Engineer: The target is methionine--tRNA ligase: MEDVTFDDFKKLDLRVAEIKACEDVKGADRLYHLTIDLGEERHIVAGIKGHYEKEELIGKRIIMVANLAPRTIRGITSHGMLLAASNSDKSSVVLVVADKDIPNGSSVS

The starting antibody Fv is: VH: QVQLQQSGPRLVRPSQTLSLTCAISGDSVSSFFEEWSWIRQSPSRGLEWLGRTLYATVWWDDYAVSVKSRITVNPDTSRNQFTLQLNSVTPEDTALYYCARTSGDYSEDTGLEEYWGQGTLVTVSS VL: QSALTQPASVSGSPGQSITISCTGTSSNIGKNGYVSWYQQHPDKAPKVLLYEDSKRPSGVSSRFSGSKSGNTASLTISGLQAEDQADYHCSSLASGNTTVFGGGTKLTVL

Predicted structure:
């Protein structure tokens, strides 16, 4: 895997966002449809069902790539991608979150 | 153009492990939301999906119930390939094995065209 | 036993339309699992005809169309041609993030 330049890293618009709502995606057992707040309302599709229940997601202050090209999955247009960590055998998948309170939409670097 | 090139042994003895490799060109095994599957075909069972790997936020593995205790499908991003490992084979595992990029829950956005490897006939016998 | 039920064989004459059924359960087609259809000529790998129930990949003739209702998906081939003689398979996404196949249908063009 090649090293990335600092200019390449700066292309990512990383933001703090708060999960405001979580819905199942009909017909797709792995997916949640998340409504998030990063200073504006936004919708993303995330493949974390099975690792999190809906209720525990609400209010989490996740880190996301806000400028990922949009994708339409099961009729839902997803704008961005949350970050998660996993162990080597994938038995544990955890969201990357802000350590302390900070406004929704805050830049991450 | 996406191409899948299969390699691996054509004869495996009972109780051994069947290992097959699928090399990808024209795409990446770590492409978001793309599902990489192993499927086999025999006269007695027809087409049988065995398992898949995909990168979607994290890596996911899914396996058919019939082989779940014996199967591993592993991505290898450094070589841009994915592998099948099927443990403790019996003659009933004799089949034509395919790797494929297949449709899945995420495929709507990609406009996913499926691509299949040429197939590898694996015989399990003494 | 295949998880999806297809007729073992169908036949038709050149120029006719034929339909191949693929019937599953509430754990696959019935929960709106995506259905794919494959054409397989002798000694060849399966070729995708339809994915996501009814979408055609580039290069697949509009003579092939698909539909899905309840637990049943259908492949329709219009304007039947001699080269359509092949095996046809269906698959569906299924519960537990799995995929299941039908038993296959042999199409004979008379």
């Amino acid at each position: 895997m090649e090293d990335v330049t600092f200019d390449d890293f700066k292309k990512l618009d990383l933001r703090v966002a708060e999960i405001k709502a979580c819905e199942d995606v009909k017909g797709a057992d792995r997916l949640y449809h998340l409504t998030i707040d990063l200073g504006e309302e936004r919708h993303i599709v995330a493949g974390i069902k099975g690792h999190y229940e809906k209720e525990e997601l609400i209010g989490k202050r996740i880190i996301m790539v806000a400028n990922l090209a949009p994708r339409t999955i099961r009729g839902i247009t997803s704008h961005g991608m949350l970050l998660a960590a996993s162990n080597s055998d994938k038995s544990s998948v955890v969201l990357v979150v802000a350590d302390k309170d900070i406004p929704n939409g805050s830049s991450v670097s | 153009q996406v191409q899948l090139q299969q390699s691996g042994p054509r004869l495996v003895r009972p109780s051994q492990t069947l290992s097959l490799t699928c090399a990808i060109s024209g795409d990446s095994v770590s492409s978001f939301f793309e599902e990489w599957s192993w499927i086999r075909q025999s006269p007695s069972r027809g087409l049988e999906w065995l398992g898949r790997t995909l990168y979607a936020t994290v890596w996911w593995d899914d396996y058919a119930v019939s082989v779940k205790s014996r199967i591993t499908v592993n991505p290898d991003t450094s070589r841009n390939q994915f592998t099948l490992q099927l443990n403790s084979v019996t003659p009933e595992d004799t089949a034509l094995y395919y790797c494929a990029r297949t449709s899945g829950d995420y495929s709507e956005d990609t406009g996913l065209e499926e691509y299949w490897g040429q197939g590898t006939l694996v015989t399990v016998s003494s | 036993q295949s998880a999806l039920t297809q007729p073992a064989s169908v036949s038709g004459s050149p120029g006719q339309s034929i339909t191949i059924s693929c019937t599953g359960t509430s754990s696959n087609i019935g929960k709106n699992g995506y259905v794919s259809w494959y054409q397989q000529h002798p000694d060849k790998a399966p070729k995708v005809l339809l994915y996501e129930d009814s979408k055609r990949p580039s290069g697949v003739s509009s003579r092939f169309s698909g539909s899905k209702s309840g637990n049943t998906a259908s492949l329709t081939i219009s304007g039947l041609q001699a080269e359509d003689q092949a095996d046809y398979h269906c698959s569906s996404l299924a519960s537990g993030n799995t995929t299941v196949f039908g038993g296959g249908t042999k199409l004979t063009v008379l």

Analyst: Every structure and binding outcome here comes from computation rather than experiment.

Engineer: Consider H:tryptophan 59 to glutamine, numbering sequentially along each chain, with H: for heavy, L: for light and no prefix for the target. Does it raise, lower or preserve binding?

Analyst: It roughly preserves predicted binding, so the starting design remains the current lead. Both side chains rest against the target's Lys90, which suggests that this contact needs no large ring.

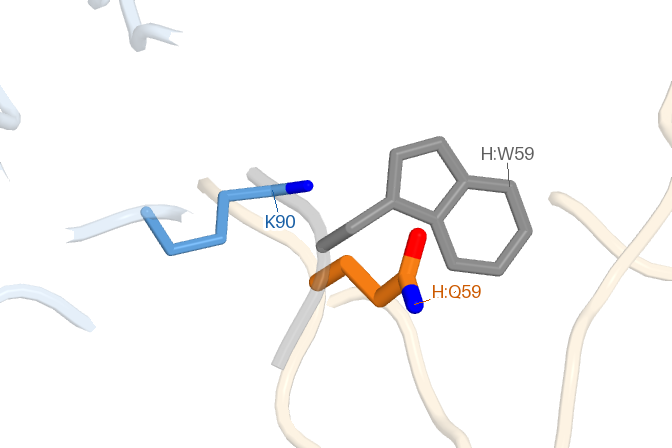
H:tryptophan 59 to glutamine beside Lys90, with the old side chain gray, the new one orange and the target blue. Only one of the repeated predictions is pictured each time, with dashes for its possible hydrogen bonds; the description keeps to bonds found in a majority of the models.

Engineer: Should H:tryptophan 60 to tyrosine and H:glycine 104 to serine go into affinity maturation?

Analyst: Yes, they boost predicted binding, and this design becomes the current lead. H:Tyr60 gives up tryptophan's packing against Gly47, Ile48 and His51 but keeps the Arg30 contact and the hydrogen bond to the Gly47 backbone. H:Ser104 grazes Arg74, where glycine had no stable contact. Elsewhere, H:Phe33 reaches Ala28, and H:Asp105 engages Ile73 and the Arg74 backbone. This design alone cannot divide the credit.

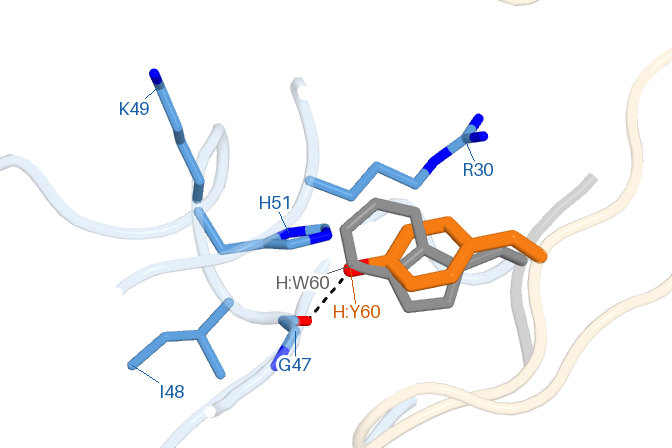
H:tryptophan 60 to tyrosine, with Arg30, Gly47, Ile48 and His51.

Engineer: Does H:phenylalanine 32 to leucine weaken or strengthen binding?

Analyst: It strengthens modelled binding and joins the current lead. Phenylalanine lay against Leu31, Val45, Ala46 and Ile73, whereas H:Leu32 makes a backbone hydrogen bond to Arg71. Neighboring H:Phe33 trades Ala28 for Val45 and Arg71, so the smaller residue may let that ring settle into the hydrophobic patch. The gain comes despite losses that include the salt bridge from H:Asp61 to Lys90.

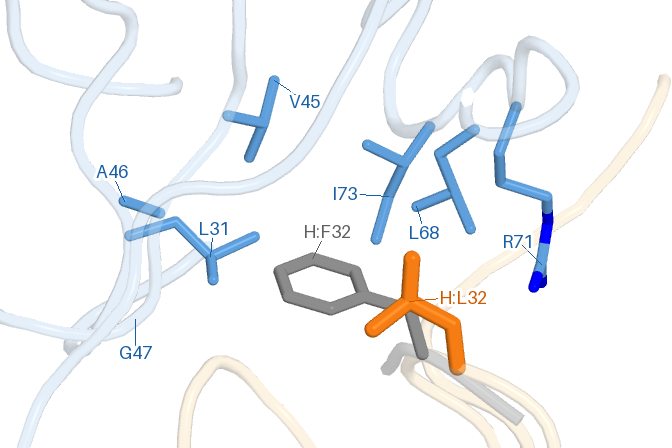
H:phenylalanine 32 to leucine, with Leu31, Val45, Ala46, Arg71 and Ile73.

Engineer: What do H:threonine 57 to arginine and H:valine 58 to threonine do to affinity?

Analyst: They sharply reduce predicted affinity and are dropped. H:Thr57 hydrogen-bonds to the Gly47 backbone and touches Ile48, while H:Val58 nestles among Ala84, Ser86, Lys90 and Val93. The new residues cannot be placed reliably, so any explanation is tentative: arginine may be too bulky, or threonine too polar.

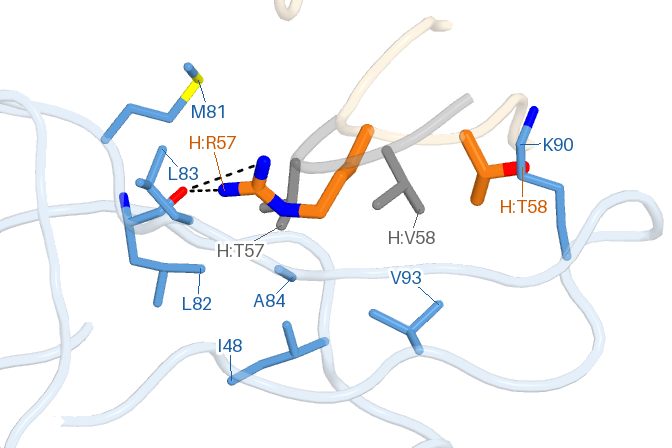
H:threonine 57 to arginine and H:valine 58 to threonine, with Ile48, Ala84, Lys90 and Val93.

Engineer: Evaluate H:alanine 56 to serine with H:aspartate 105 to methionine against the current lead.

Analyst: The design is expected to underperform it badly. Position 56 only skims the target with either residue. H:Met105 makes a backbone hydrogen bond to Arg74 but loses aspartate's packing and its salt bridge to Arg71, and H:Glu34 loses its own bridge to that arginine. New backbone bonds nearby apparently cannot compensate, though neither edit is isolated.

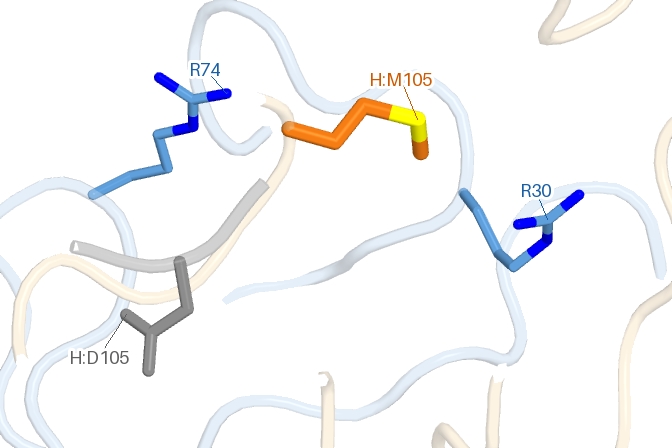
H:aspartate 105 to methionine, with Arg30 and Arg74, the old binder overlaid on the new pose.

Engineer: Consider H:tyrosine 60 to phenylalanine with L:tyrosine 34 to glutamine. Do they raise, lower or preserve binding?

Analyst: They greatly lower predicted binding. In the current lead, H:Tyr60 hydrogen-bonds to His51 and the Gly47 backbone; phenylalanine, lacking the hydroxyl, does neither. L:Tyr34 lies against Lys26, Gly27 and Arg74, whereas glutamine merely brushes Lys26 and Arg74. Either loss could explain the decline, and both tyrosines stay.

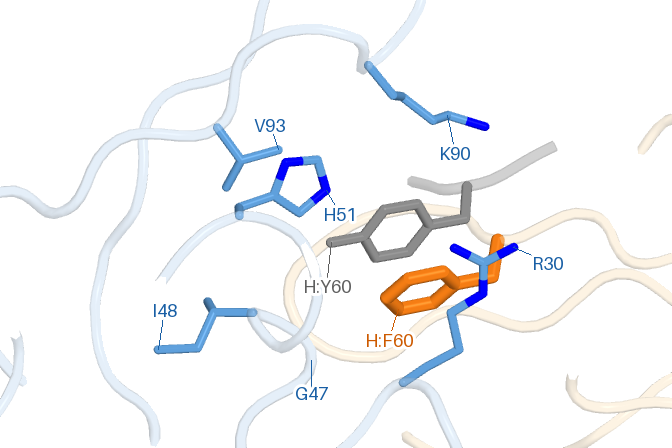
H:tyrosine 60 to phenylalanine, with Arg30, Gly47, His51 and Lys90.

Engineer: Should H:tyrosine 60 to tryptophan and H:threonine 110 to isoleucine go forward?

Analyst: No, they severely undermine computed binding. Tryptophan keeps the Gly47 bond, but it leaves Lys90 and touches His51 without a hydrogen bond. H:Ile110 grazes Arg71, where threonine made no lasting contact. H:Phe33 and H:Val58 also lose some packing, so the damage may be spread across the interface.

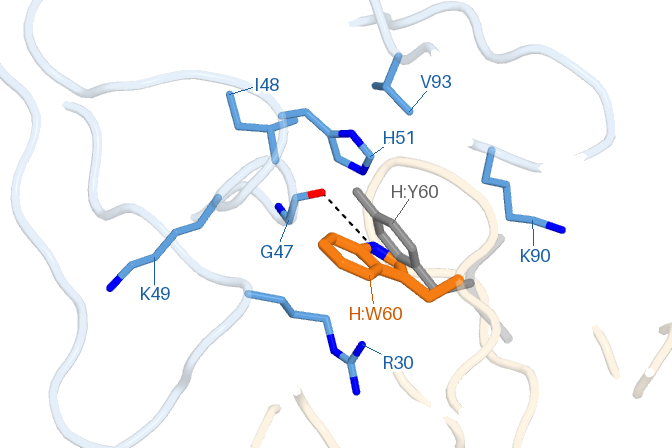
H:tyrosine 60 to tryptophan, with Arg30, Gly47, His51 and Lys90.

Engineer: Does H:aspartate 105 to valine weaken or strengthen binding?

Analyst: It weakens predicted binding, so aspartate stays. Like methionine, valine makes a backbone hydrogen bond to Arg74 but gives up the Arg71 salt bridge and the packing against Arg71 and Ile73. Both designs suggest that a negative charge suits this position.

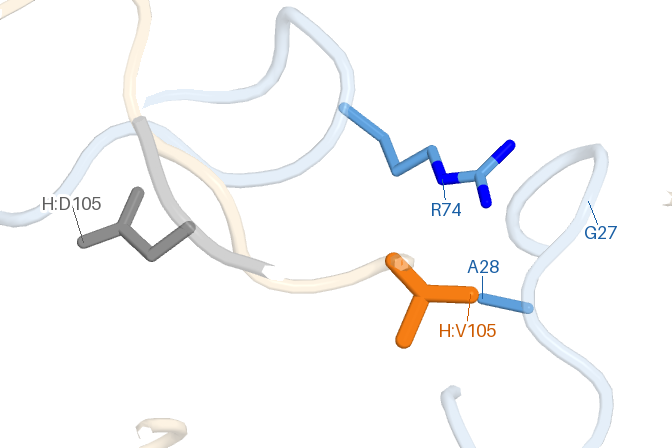
H:aspartate 105 to valine, with Gly27, Ala28 and Arg74, the old binder overlaid on the new pose.

Engineer: What do H:phenylalanine 33 to leucine and H:tyrosine 55 to phenylalanine do to affinity?

Analyst: They reduce expected affinity and are set aside. H:Leu33 keeps Leu31 and Ile73 but misses Val45 and Arg71, which the ring reached. H:Phe55 sits more firmly against Met81 than tyrosine did, while H:Tyr60 loses its bond to His51. The added packing apparently does not cover the losses.

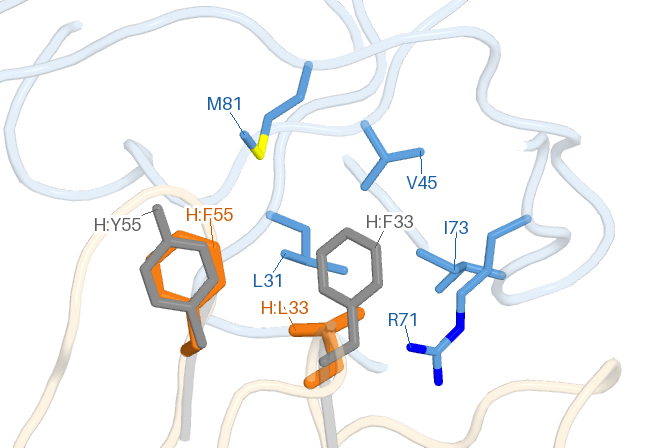
H:phenylalanine 33 to leucine and H:tyrosine 55 to phenylalanine, with Leu31, Val45, Arg71, Ile73 and Met81.

Engineer: Evaluate H:phenylalanine 33 to isoleucine with L:tyrosine 34 to tryptophan.

Analyst: The design is predicted to fall far short of the current lead. Isoleucine also misses Val45 and Arg71, and the His51 bond disappears again. L:Trp34, although larger than tyrosine, holds only Gly27 and loses Lys26 and Arg74. Shape may matter more than hydrophobicity at both positions, but their effects cannot be separated.

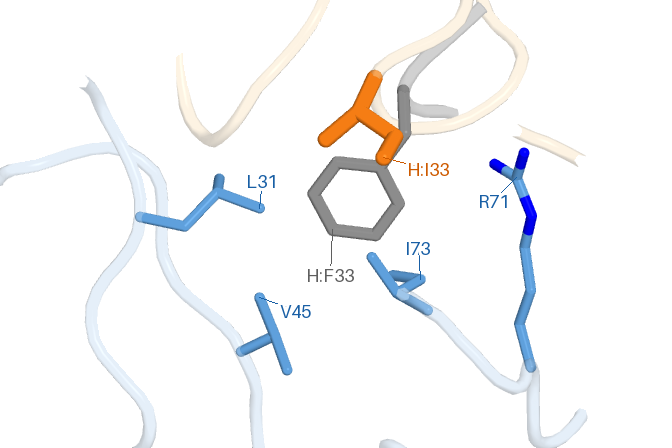
H:phenylalanine 33 to isoleucine, with Leu31, Val45, Arg71 and Ile73.

Engineer: Consider H:serine 104 to leucine. Does it raise, lower or preserve binding?

Analyst: It roughly preserves modelled binding, and serine stays. Leucine leans on Ile73 instead of grazing Arg74, and its neighbors gain hydrogen bonds to the Thr72 backbone. Meanwhile Arg71 loses its hydrogen bond with H:Leu32, its packing with H:Phe33 and its salt bridge with H:Glu34. Gains and losses may cancel.

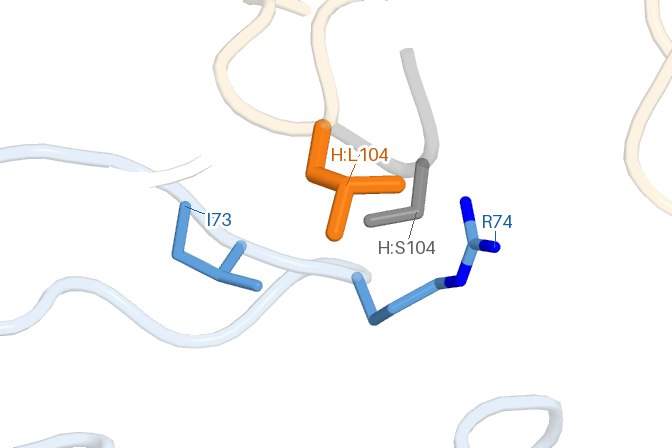
H:serine 104 to leucine, with Ile73 and Arg74, the old binder overlaid on the new pose.

Engineer: Should H:phenylalanine 33 to leucine go forward by itself?

Analyst: No, it strongly undermines predicted binding. The Val45 and Arg71 contacts vanish again, as does the bond from H:Tyr60 to His51. With the edit isolated, the likely lesson is that this patch needs a broad ring to span it. The decline was milder alongside H:Phe55, which may have cushioned it.

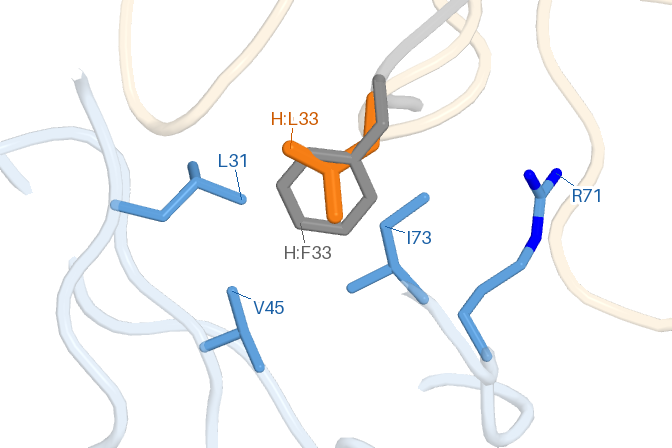
H:phenylalanine 33 to leucine, with Leu31, Val45, Arg71 and Ile73.

Engineer: Does H:tyrosine 60 to tryptophan alone weaken or strengthen binding?

Analyst: It weakens computed binding, so tyrosine stays. Tryptophan retains Arg30 and the Gly47 bond but loses the His51 hydrogen bond and the Lys90 contact. H:Phe33, H:Val58 and H:Trp59 also shed contacts. Tyrosine's hydroxyl and smaller ring seem to fit this site better.

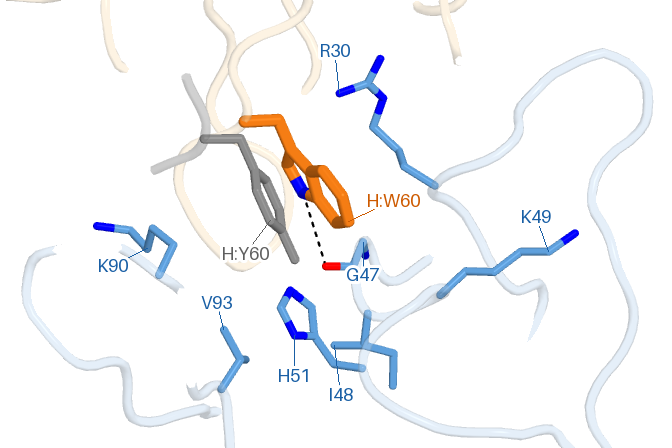
H:tyrosine 60 to tryptophan, with Arg30, Gly47, His51 and Lys90.

Engineer: What does H:serine 104 to glutamine do to affinity?

Analyst: It leaves predicted affinity about the same and is not kept. Glutamine lies against Ile73 and Arg74, where serine only skimmed Arg74. As with leucine, extra contact here brings no clear benefit.

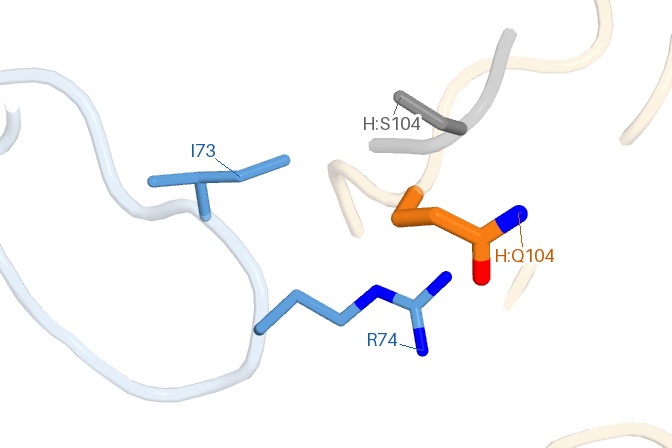
H:serine 104 to glutamine, with Ile73 and Arg74.

Engineer: Evaluate H:leucine 54 to phenylalanine against the current lead.

Analyst: It is predicted to outperform the current lead and replaces it. Both residues touch Arg30, but an aromatic face may suit arginine's flat, positively charged group better. H:Leu32 also gains packing against Arg71, and L:Leu93 against Gly27 and Asp29, so part of the benefit may be indirect.

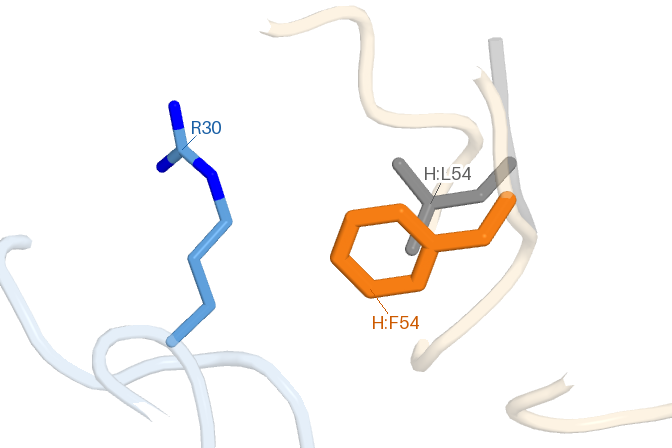
H:leucine 54 to phenylalanine, with Arg30.

Engineer: Which design is best overall?

Analyst: The one combining H:Leu32, H:Phe54, H:Tyr60 and H:Ser104. Its predicted binding is far better than the starting design's, and its interface is modelled with confidence. Its sequence is: VH: QVQLQQSGPRLVRPSQTLSLTCAISGDSVSSLFEEWSWIRQSPSRGLEWLGRTFYATVWYDDYAVSVKSRITVNPDTSRNQFTLQLNSVTPEDTALYYCARTSSDYSEDTGLEEYWGQGTLVTVSS VL: QSALTQPASVSGSPGQSITISCTGTSSNIGKNGYVSWYQQHPDKAPKVLLYEDSKRPSGVSSRFSGSKSGNTASLTISGLQAEDQADYHCSSLASGNTTVFGGGTKLTVL

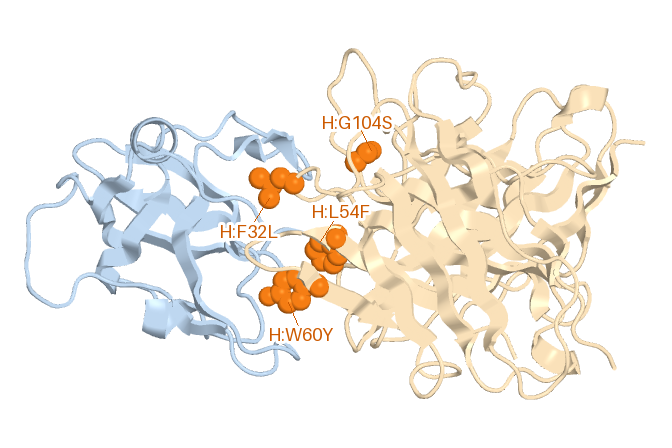
The whole final complex, with the target pale blue, the binder pale orange and side chains that differ from the start as orange spheres.

Engineer: What does this target want from a binder?

Analyst: The predictions favor an aromatic H:Phe33 spanning Leu31, Val45, Arg71 and Ile73, with the smaller H:Leu32 beside it. They favor a ring at H:Phe54 against Arg30, the hydroxyl-bearing H:Tyr60 for Gly47 and His51, and an acidic H:Asp105, which joins H:Glu34 in pairing with Arg71.

The compact H:Thr57 and H:Val58, along with L:Tyr34, look worth keeping, though that evidence comes from paired edits. Salt bridges from H:Asp62 to Arg30 and from L:Lys31 to Asp29 also appear, but no edit probes them. H:Trp59 and H:Ser104 tolerate the substitutions tried.

The predictions argue against replacing H:Phe33 with an aliphatic side chain, H:Asp105 with a hydrophobic one, or H:Tyr60 with the bulkier tryptophan.